Mutating a nanobody against a DUF1064 domain-containing protein

The target is a DUF1064 domain-containing protein, or possibly one domain of it: MKRSKYGNVPTIGADGVRFASKAEAKRDAELLLLGRANKIHGIQRQPKFDLRVNGRLICRYVGDWSYRDGPAREHNSPLVVEDCKGVQTPAFKIKWALAKALYPAIEWRLTAAGGGYRVAA

The starting binder is a 118-residue nanobody: QVQLQESGGGLVQAGGSLRLSCAASGTLSDFFSVGWYRQAPGKERELVAGIIIGGSTNYADSVKSRFTISRDNAKNTVYLQMNSLKPEDTAVYYCAADSLRIKSKRYWGQGTQVTVSS

Predicted structure:
């Protein structure tokens, strides 16, 4: 595999899904393990958001994952959208800020390269 | 108050089909996601299929290619088309919707029984 200029190496995950980087593949595997342990549920890859203001489409944002942060038996649990980003381009920063403003009930998480998570301000 | 009402459950022979409906009292645009969950006797509730804003869908591995989730925004209804049904699909099926307005809030329907006989 050839690396991108930002050090991303396309990677095939354990279930055969193709990822843009090793960090994304590692995080996906971690999320799948959490799902099997019933710590999270409803994992979706590449959730797509049409970011609209007053009905007008401004741009589209695609996250890396969405999930509920809790077991499926729970009546209520945080709704999470997570992005695994090594480099935050100006376009990404604008889209991320707009998404957070439009959907404040979602818990928006940036996961650093190498795993783990942190709450983005 | 948001209310979700499931319908379309029943008894069906293995290999058959059913279509479940989840009608919402409010507008579907008030939800990030709507999903179908199921719980068989003695088992934990599990996610079967979900659809989120933007139209992306997800499915449990056990139902992929056999079940299809869809929505009709004009009718404020989400559907689960269940094909090639197996006895292990027997469960109470619940509709749940995730609020865009209230953090961590999920609304649940009362459930509809699906029974698949061999």
């Amino acid at each position: 595999m050839k690396r991108s200029k930002y050090g991303n190496v396309p990677t095939i995950g354990a279930d055969g899904v193709r990822f843009a980087s090793k960090a994304e593949a590692k995080r996906d595997a971690e999320l799948l393990l959490l799902g099997r342990a019933n710590k999270i549920h409803g994992i979706q890859r590449q959730p797509k958001f049409d970011l609209r203001v007053n009905g007008r489409l401004i741009c589209r944002y695609v996250g890396d994952w969405s999930y509920r942060d809790g077991p499926a038996r729970e009546h209520n649990s945080p709704l999470v959208v997570e992005d695994c980003k090594g480099v935050q381009t100006p376009a990404f920063k604008i889209k991320w800020a707009l998404a957070k403003a439009l959907y404040p009930a979602i818990e928006w998480r940036l996961t650093a390269a190498g795993g783990g998570y942190r709450v983005a301000a | 108050q948001v209310q979700l009402q499931e319908s379309g459950g029943g008894l069906v022979q293995a290999g058959g089909s059913l279509r479940l409906s989840c009608a919402a009292s409010g507008t579907l645009s008030d939800f990030f996601s709507v999903g179908w969950y199921r719980q068989a006797p003695g088992k934990e509730r599990e996610l079967v299929a979900g659809i989120i804003i933007g139209g992306s869908t997800n499915y449990a591995d056990s139902v992929k290619s056999r079940f299809t989730i869809s929505r009709d925004n004009a009718k404020n209804t989400v559907y689960l088309q269940m094909n090639s049904l197996k006895p292990e699909d027997t469960a109470v099926y619940y509709c749940a919707a995730d609020s865009l307005r209230i953090k961590s809030k999920r609304y649940w329907g009362q459930g509809t029984q699906v029974t698949v006989s061999s």

The site on the target includes a loop from H41 to P47, the strand K48 to D50, the strand residue R68, a loop from A72 to P78, and the stretch from L102 to E107. The nanobody meets it with all three CDR loops and part of its framework. All structures and binding outcomes here come from computation, not experiment.

Numbering runs sequentially along each chain, without an antibody scheme. Target residues are always marked as such, and the rest belong to the nanobody. Each design is built from and compared with the reference, the best design so far, initially the starting sequence.

What does S56W do in CDR2? S56 lightly brushes target Q44, Q46, P47 and K48.

Prediction: The mutation is expected to hurt badly, and the complex can no longer be modelled with confidence. Tryptophan is probably too bulky to lie this close to the target chain.

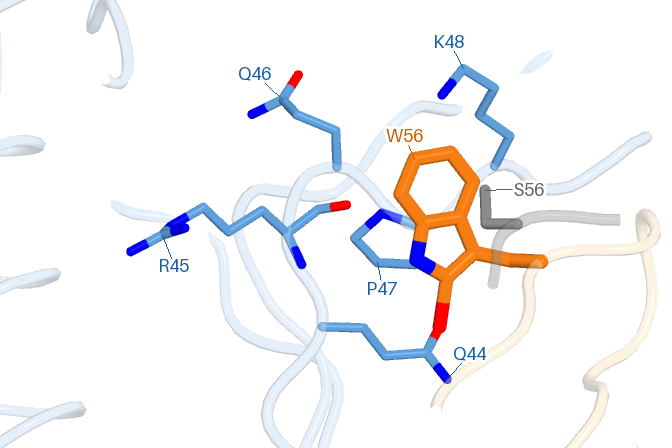
S56W beside target Q44 to K48, with the old side chain in gray, the new one in orange and target residues in blue. Throughout, dashed lines are the polar contacts of just the one model drawn; the description keeps to bonds found in a majority of the models.

What happens with I52L and D98G together? I52 in CDR2 rests against target Q44 and P47, while D98 in CDR3 forms a salt bridge with target R68.

Prediction: This design ranks far lower, with no reliable placement on the target. Glycine cannot make the salt bridge, which is a plausible cause, though the reshaped side chain at 52 may contribute.

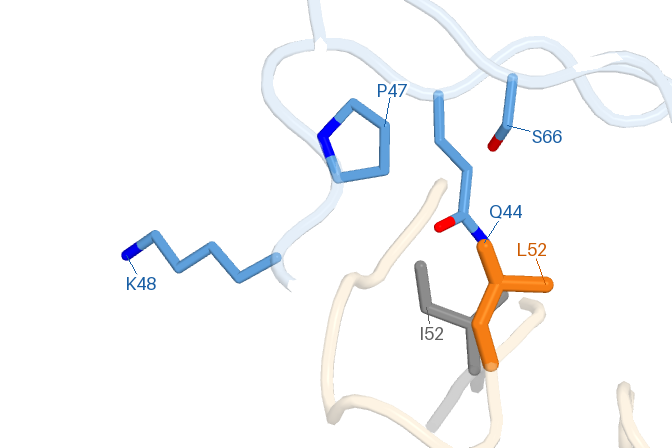
I52L with target Q44, P47, K48 and S66.

How does S56N fare when paired with S104G? S56 skims the target between Q44 and K48, and S104 in CDR3 grazes target R68 and N76 to P78.

Prediction: The pair comes out ahead and becomes the reference. N56 hydrogen bonds to the backbone of target K48, while G104 stays in light contact. Nearby, F32 shifts from target F49 to target Y103 and A105, and I52 moves onto target F49. A small amide suits exposed backbone, but neither mutation can be credited alone.

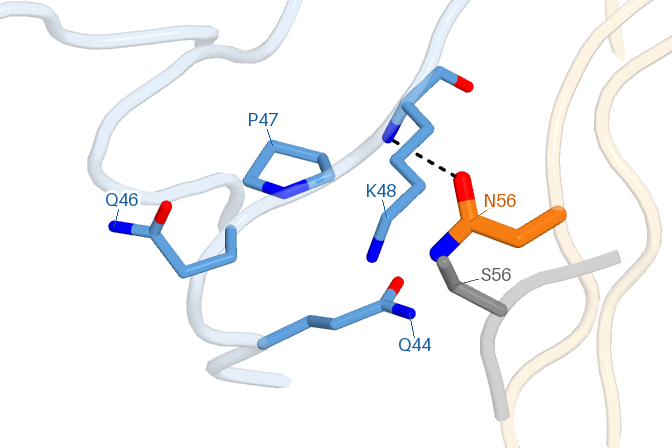
S56N with target Q44, Q46, P47 and K48.

What about S29E with R101F? S29 in CDR1 has no lasting contact with the target, and R101 in CDR3 only brushes target P104 and A105.

Prediction: Binding is essentially unchanged in the model, so the reference stays. E29 remains out of contact. F101 settles against target Y103, but F32 leaves that residue and S33 loses a hydrogen bond to target R68. The gains and losses may cancel.

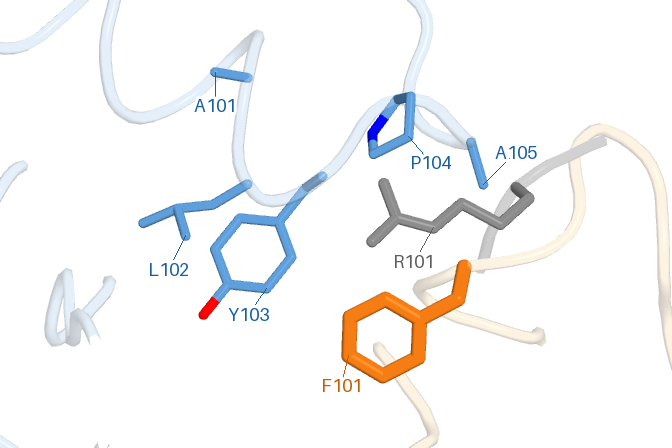
R101F with target A101 to A105.

Where do N56L and D98N take the design? N56 hydrogen bonds to the backbone of target K48, and D98 pairs with target R68.

Prediction: They put it far behind, without a trustworthy model of the complex. Leucine has no side-chain group for hydrogen bonding, and asparagine keeps the shape of aspartate but not its charge. Either loss could be responsible.

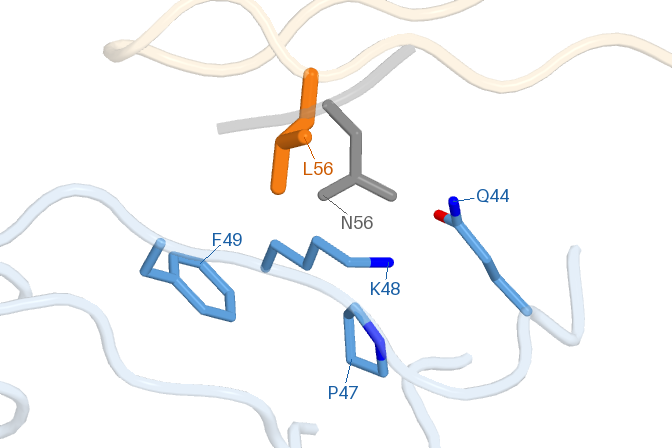
N56L overlaid on the reference pose, with target Q44, P47, K48 and F49.

What is the effect of R106Y in CDR3? R106 lies against target N76, with its positive charge close to that of target R68.

Prediction: Predicted binding is sharply reduced. Y106 contacts target H75 and N76 and hydrogen bonds to the backbone of target S77. Over in CDR2, however, the backbones of I53 and G54 lose their hydrogen bonds to target Y103 and D50. The ring may shift how the whole nanobody sits, at a cost greater than any relief from charge repulsion.

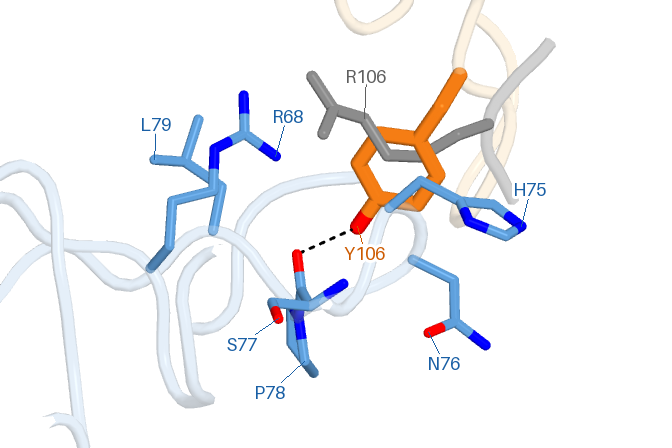
R106Y with target R68 and H75 to L79.

How does G54N play out? G54 in CDR2 makes a backbone-to-backbone hydrogen bond with target D50.

Prediction: The design ranks much lower. N54 lies against target K48 and bonds to its backbone, but the link to target D50 disappears, as does the bond from I53 to target Y103. Glycine allows backbone angles and close approaches that other residues find difficult, and this loop may depend on that.

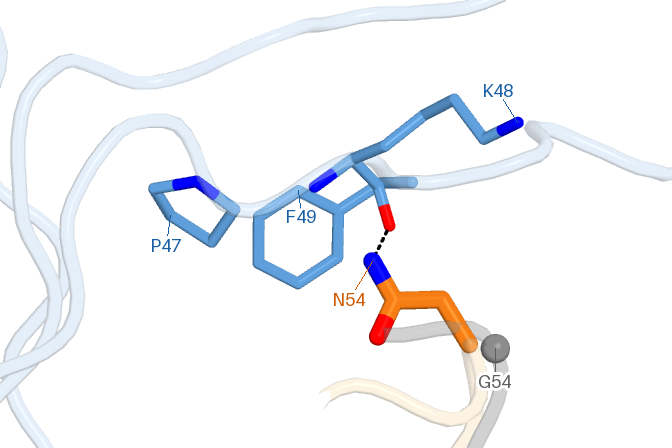
G54N with target P47, K48 and F49, with the old binder overlaid on the new pose.

What does D98T do on its own? D98 supplies the negative half of the salt bridge with target R68.

Prediction: It is expected to hurt severely, leaving the binding pose uncertain. This single mutation shows that a change at 98 is enough for a large loss. Glycine, asparagine and threonine all lack the charge, and all appear in designs that fall far behind, so the salt bridge is the likely requirement.

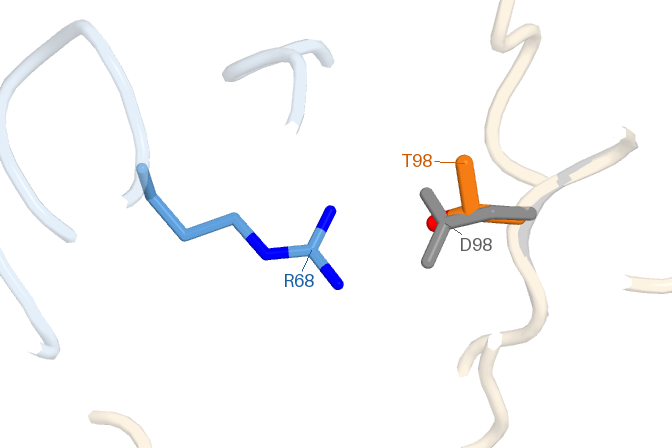
D98T overlaid on the reference pose, with target R68.

What follows from the charge reversal D30R? D30 is in CDR1 and makes no consistent contact with the target.

Prediction: Predicted binding is improved, and D30R joins the reference. R30 makes no consistent contact either, so the contacts do not explain the gain. An indirect effect on the shape of CDR1 is one possibility.

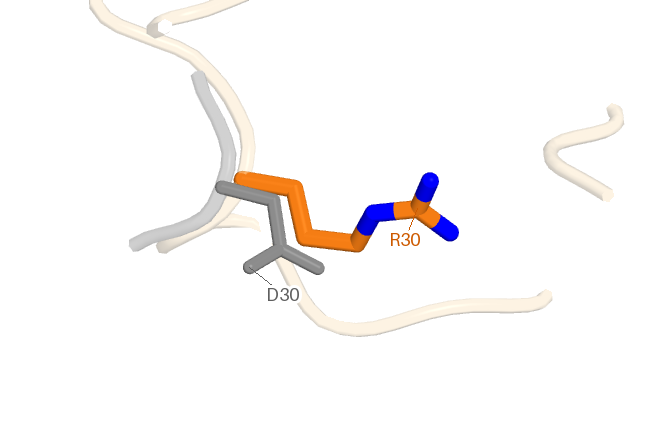
D30R, with no target residue close enough to be drawn.

How does I102L compare? I102 in CDR3 makes only glancing contact with target A105.

Prediction: The two rank about level, and I102 stays. Leucine makes the same faint contact. Swapping hydrophobic residues of equal size probably matters little at the rim of the interface.

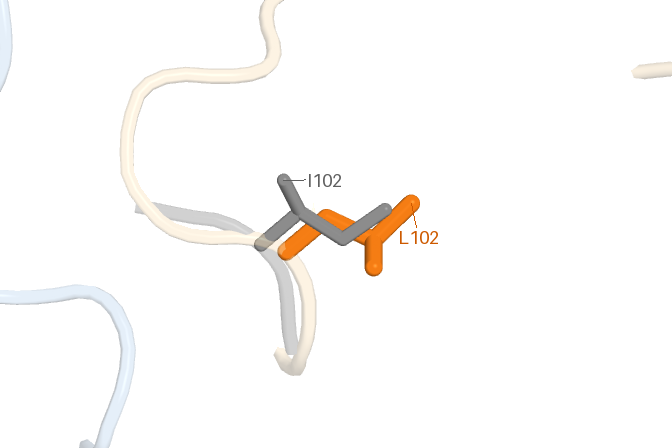
I102L, with no target residue near enough to be shown.

What comes of combining T57Q and L100S? The backbone of T57 in CDR2 hydrogen bonds to target Q44, and L100 in CDR3 lightly touches target L102, P104 and A105.

Prediction: The combination falls far behind, and no dependable pose emerges. Serine gives up hydrophobic surface, while glutamine could disturb the backbone at 57. The two effects cannot be separated here.

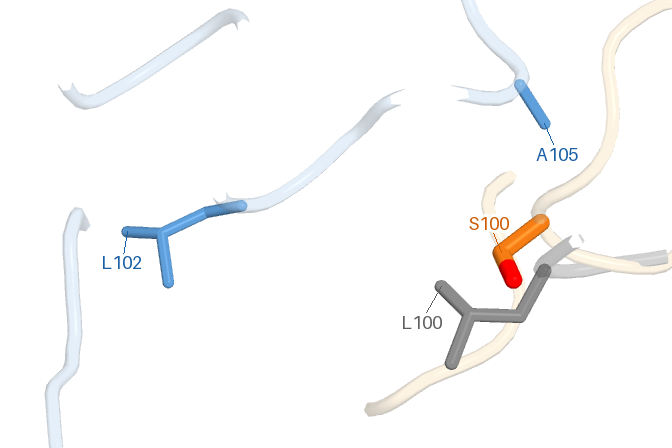
L100S with target L102 and A105.

What happens with G104L? G104 passes close by target N76, P78 and A105.

Prediction: Binding is expected to suffer greatly, and the nanobody cannot be placed with confidence. Both serine and glycine fit here, so leucine may simply be too large for the gap.

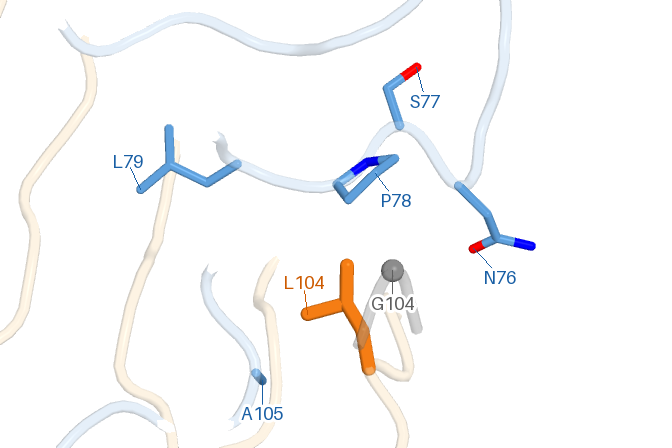
G104L overlaid on the reference pose, with target N76 to L79 and A105.

What does S33Y do in CDR1? S33 hydrogen bonds to target R68.

Prediction: It is expected to help, and this design becomes the reference. Y33 lies against target R68 in place of the hydrogen bond. N56 also gains a bond to the backbone of target Q46 and closer contact with target K48. An aromatic ring offers arginine a broad face, possibly with a cation-pi attraction, which may explain the gain.

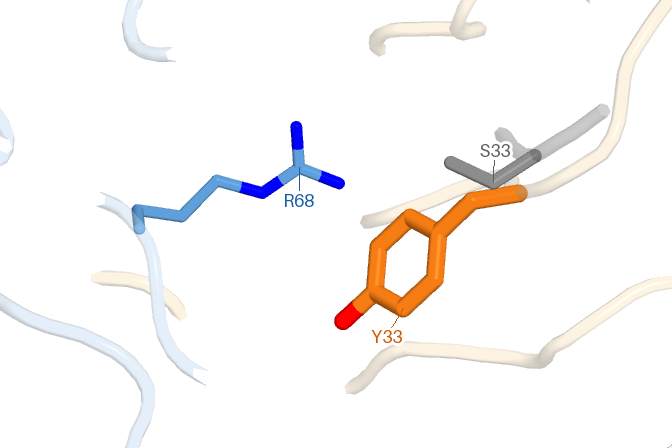
S33Y with target R68.

How does G104P fare? G104 still only skims target N76, P78 and A105.

Prediction: The design ranks lower, so glycine stays. P104 presses against target A105, and framework L47 picks up contact with target H41. Proline adds bulk and restricts the backbone, and like leucine it seems to suit this spot less well than a very small residue.

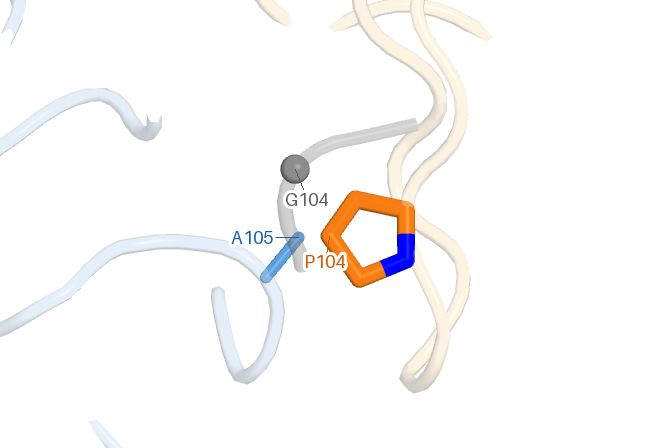
G104P with target A105, with the old binder overlaid on the new pose.

What about L100Y? In the current reference, L100 rests against target Y103.

Prediction: Predicted binding is about the same, and the mutation is not carried forward. Y100 contacts target L102 and P104 and hydrogen bonds to the backbone of target L102. Meanwhile, N56 loses its interactions with target Q46 and P47. The position seems to accept either large side chain, with contacts traded for no net gain.

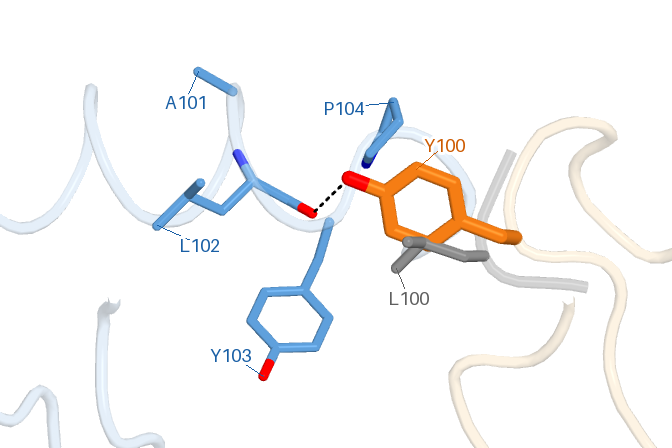
L100Y with target A101 to P104.

What do V34I and N56S do together? V34 in CDR1 has no regular target contact. N56 now hydrogen bonds to target Q44 and the backbone of target Q46 and K48, and lies along target P47 and K48.

Prediction: The design comes out roughly even, leaving the reference in place. I34 stays off the target, while S56 keeps hydrogen bonds to target Q44 and the backbone of target K48. Unless I34 masks a loss, serine serves about as well as asparagine here, a further reason not to credit the earlier gain to N56 alone.

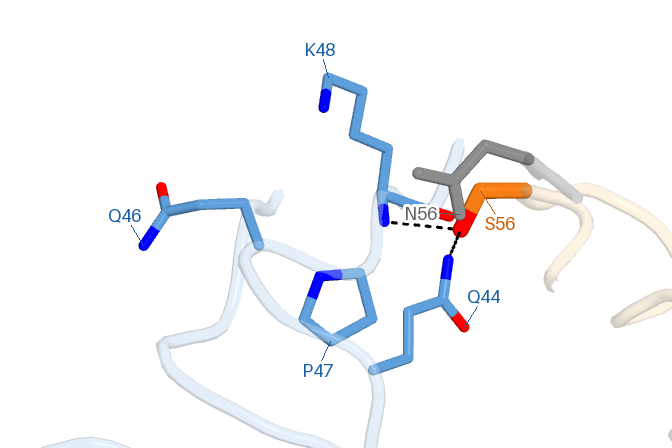
N56S with target Q44, Q46, P47 and K48.

What is the effect of R106Q? R106 sits near the like charge of target R68, lies against target N76 and bonds to it through its backbone.

Prediction: Predicted binding is reduced. Q106 keeps the backbone bond and adds one to the backbone of target S77, but no longer lies against target N76. Framework R45 gains contacts with target A72 and R73, while N56 loses its bond to target Q44. As with tyrosine, removing the charge comes with a loss in CDR2, so arginine may help set the overall pose.

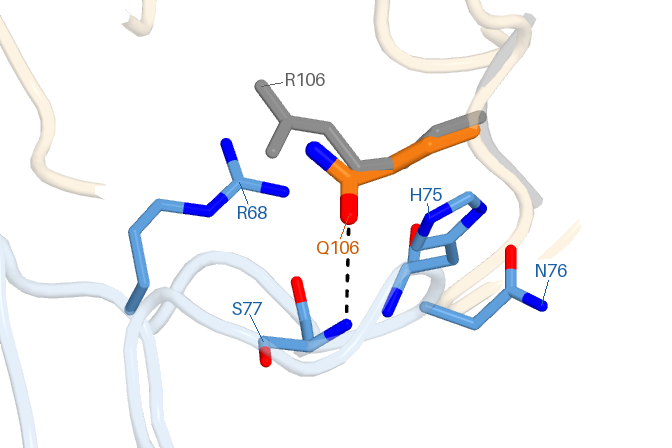
R106Q with target R68, H75, N76 and S77.

Where do N56Q and N58L lead? N56 holds its hydrogen bonds along target Q44, Q46 and K48, and N58, also in CDR2, rests against target Q44.

Prediction: The design ranks far lower and yields no convincing pose. Glutamine may be too long for position 56, and leucine puts a nonpolar group against the polar target Q44. Either or both could be the cause.

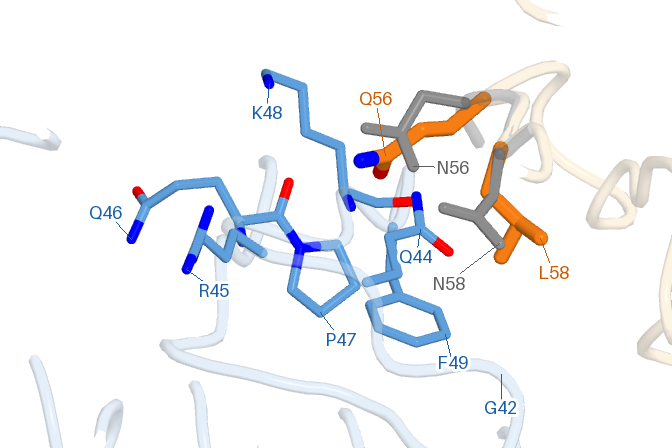
N56Q and N58L overlaid on the reference pose, with target G42 and Q44 to F49.

The best design overall carries D30R, S33Y, S56N and S104G. It ranks far above the start in predicted binding, and its interface is modelled with confidence. Its sequence is: QVQLQESGGGLVQAGGSLRLSCAASGTLSRFFYVGWYRQAPGKERELVAGIIIGGNTNYADSVKSRFTISRDNAKNTVYLQMNSLKPEDTAVYYCAADSLRIKGKRYWGQGTQVTVSS

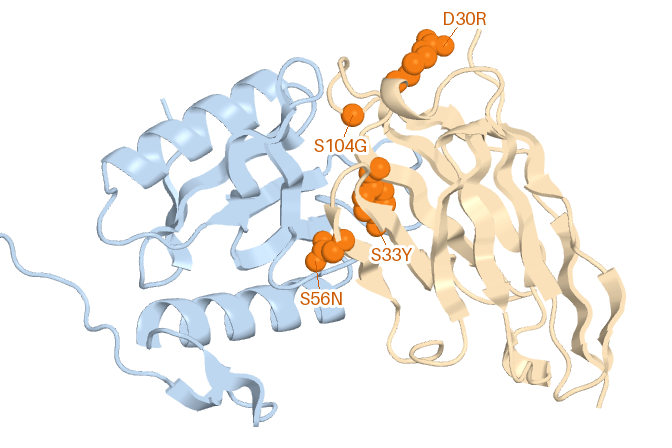
The final complex, with the target in pale blue, the nanobody in pale orange and the side chains that differ from the start as orange spheres.

So what does this target want from a binder? The predictions favor an aspartate at 98 to pair with target R68, and a tyrosine at 33 to lie against the same arginine. Along target Q44 to D50, they favor a close-fitting CDR2, with glycine at 54 and a small polar residue, asparagine or serine, at 56. Position 104 does best very small. Arginine is preferred at 106 despite the neighboring positive charge, and at 30 for reasons the contacts do not reveal.

In the final model, F32, I52 and L100 provide hydrophobic contact with target F49, L79, Y103, A105 and I106, and K103 forms a salt bridge with target E107. Framework Y37, E44, R45 and W108 hold target N38, H41 and H75. Of these nanobody positions, only 100 is mutated on its own, and it accepts tyrosine as well as leucine.

The predictions argue against removing the charge at 98, adding bulk at 54, 56 or 104, and replacing R106 with tyrosine or glutamine. They also advise against judging a mutation by its new contacts alone, since several gain a hydrogen bond locally while the design loses others elsewhere.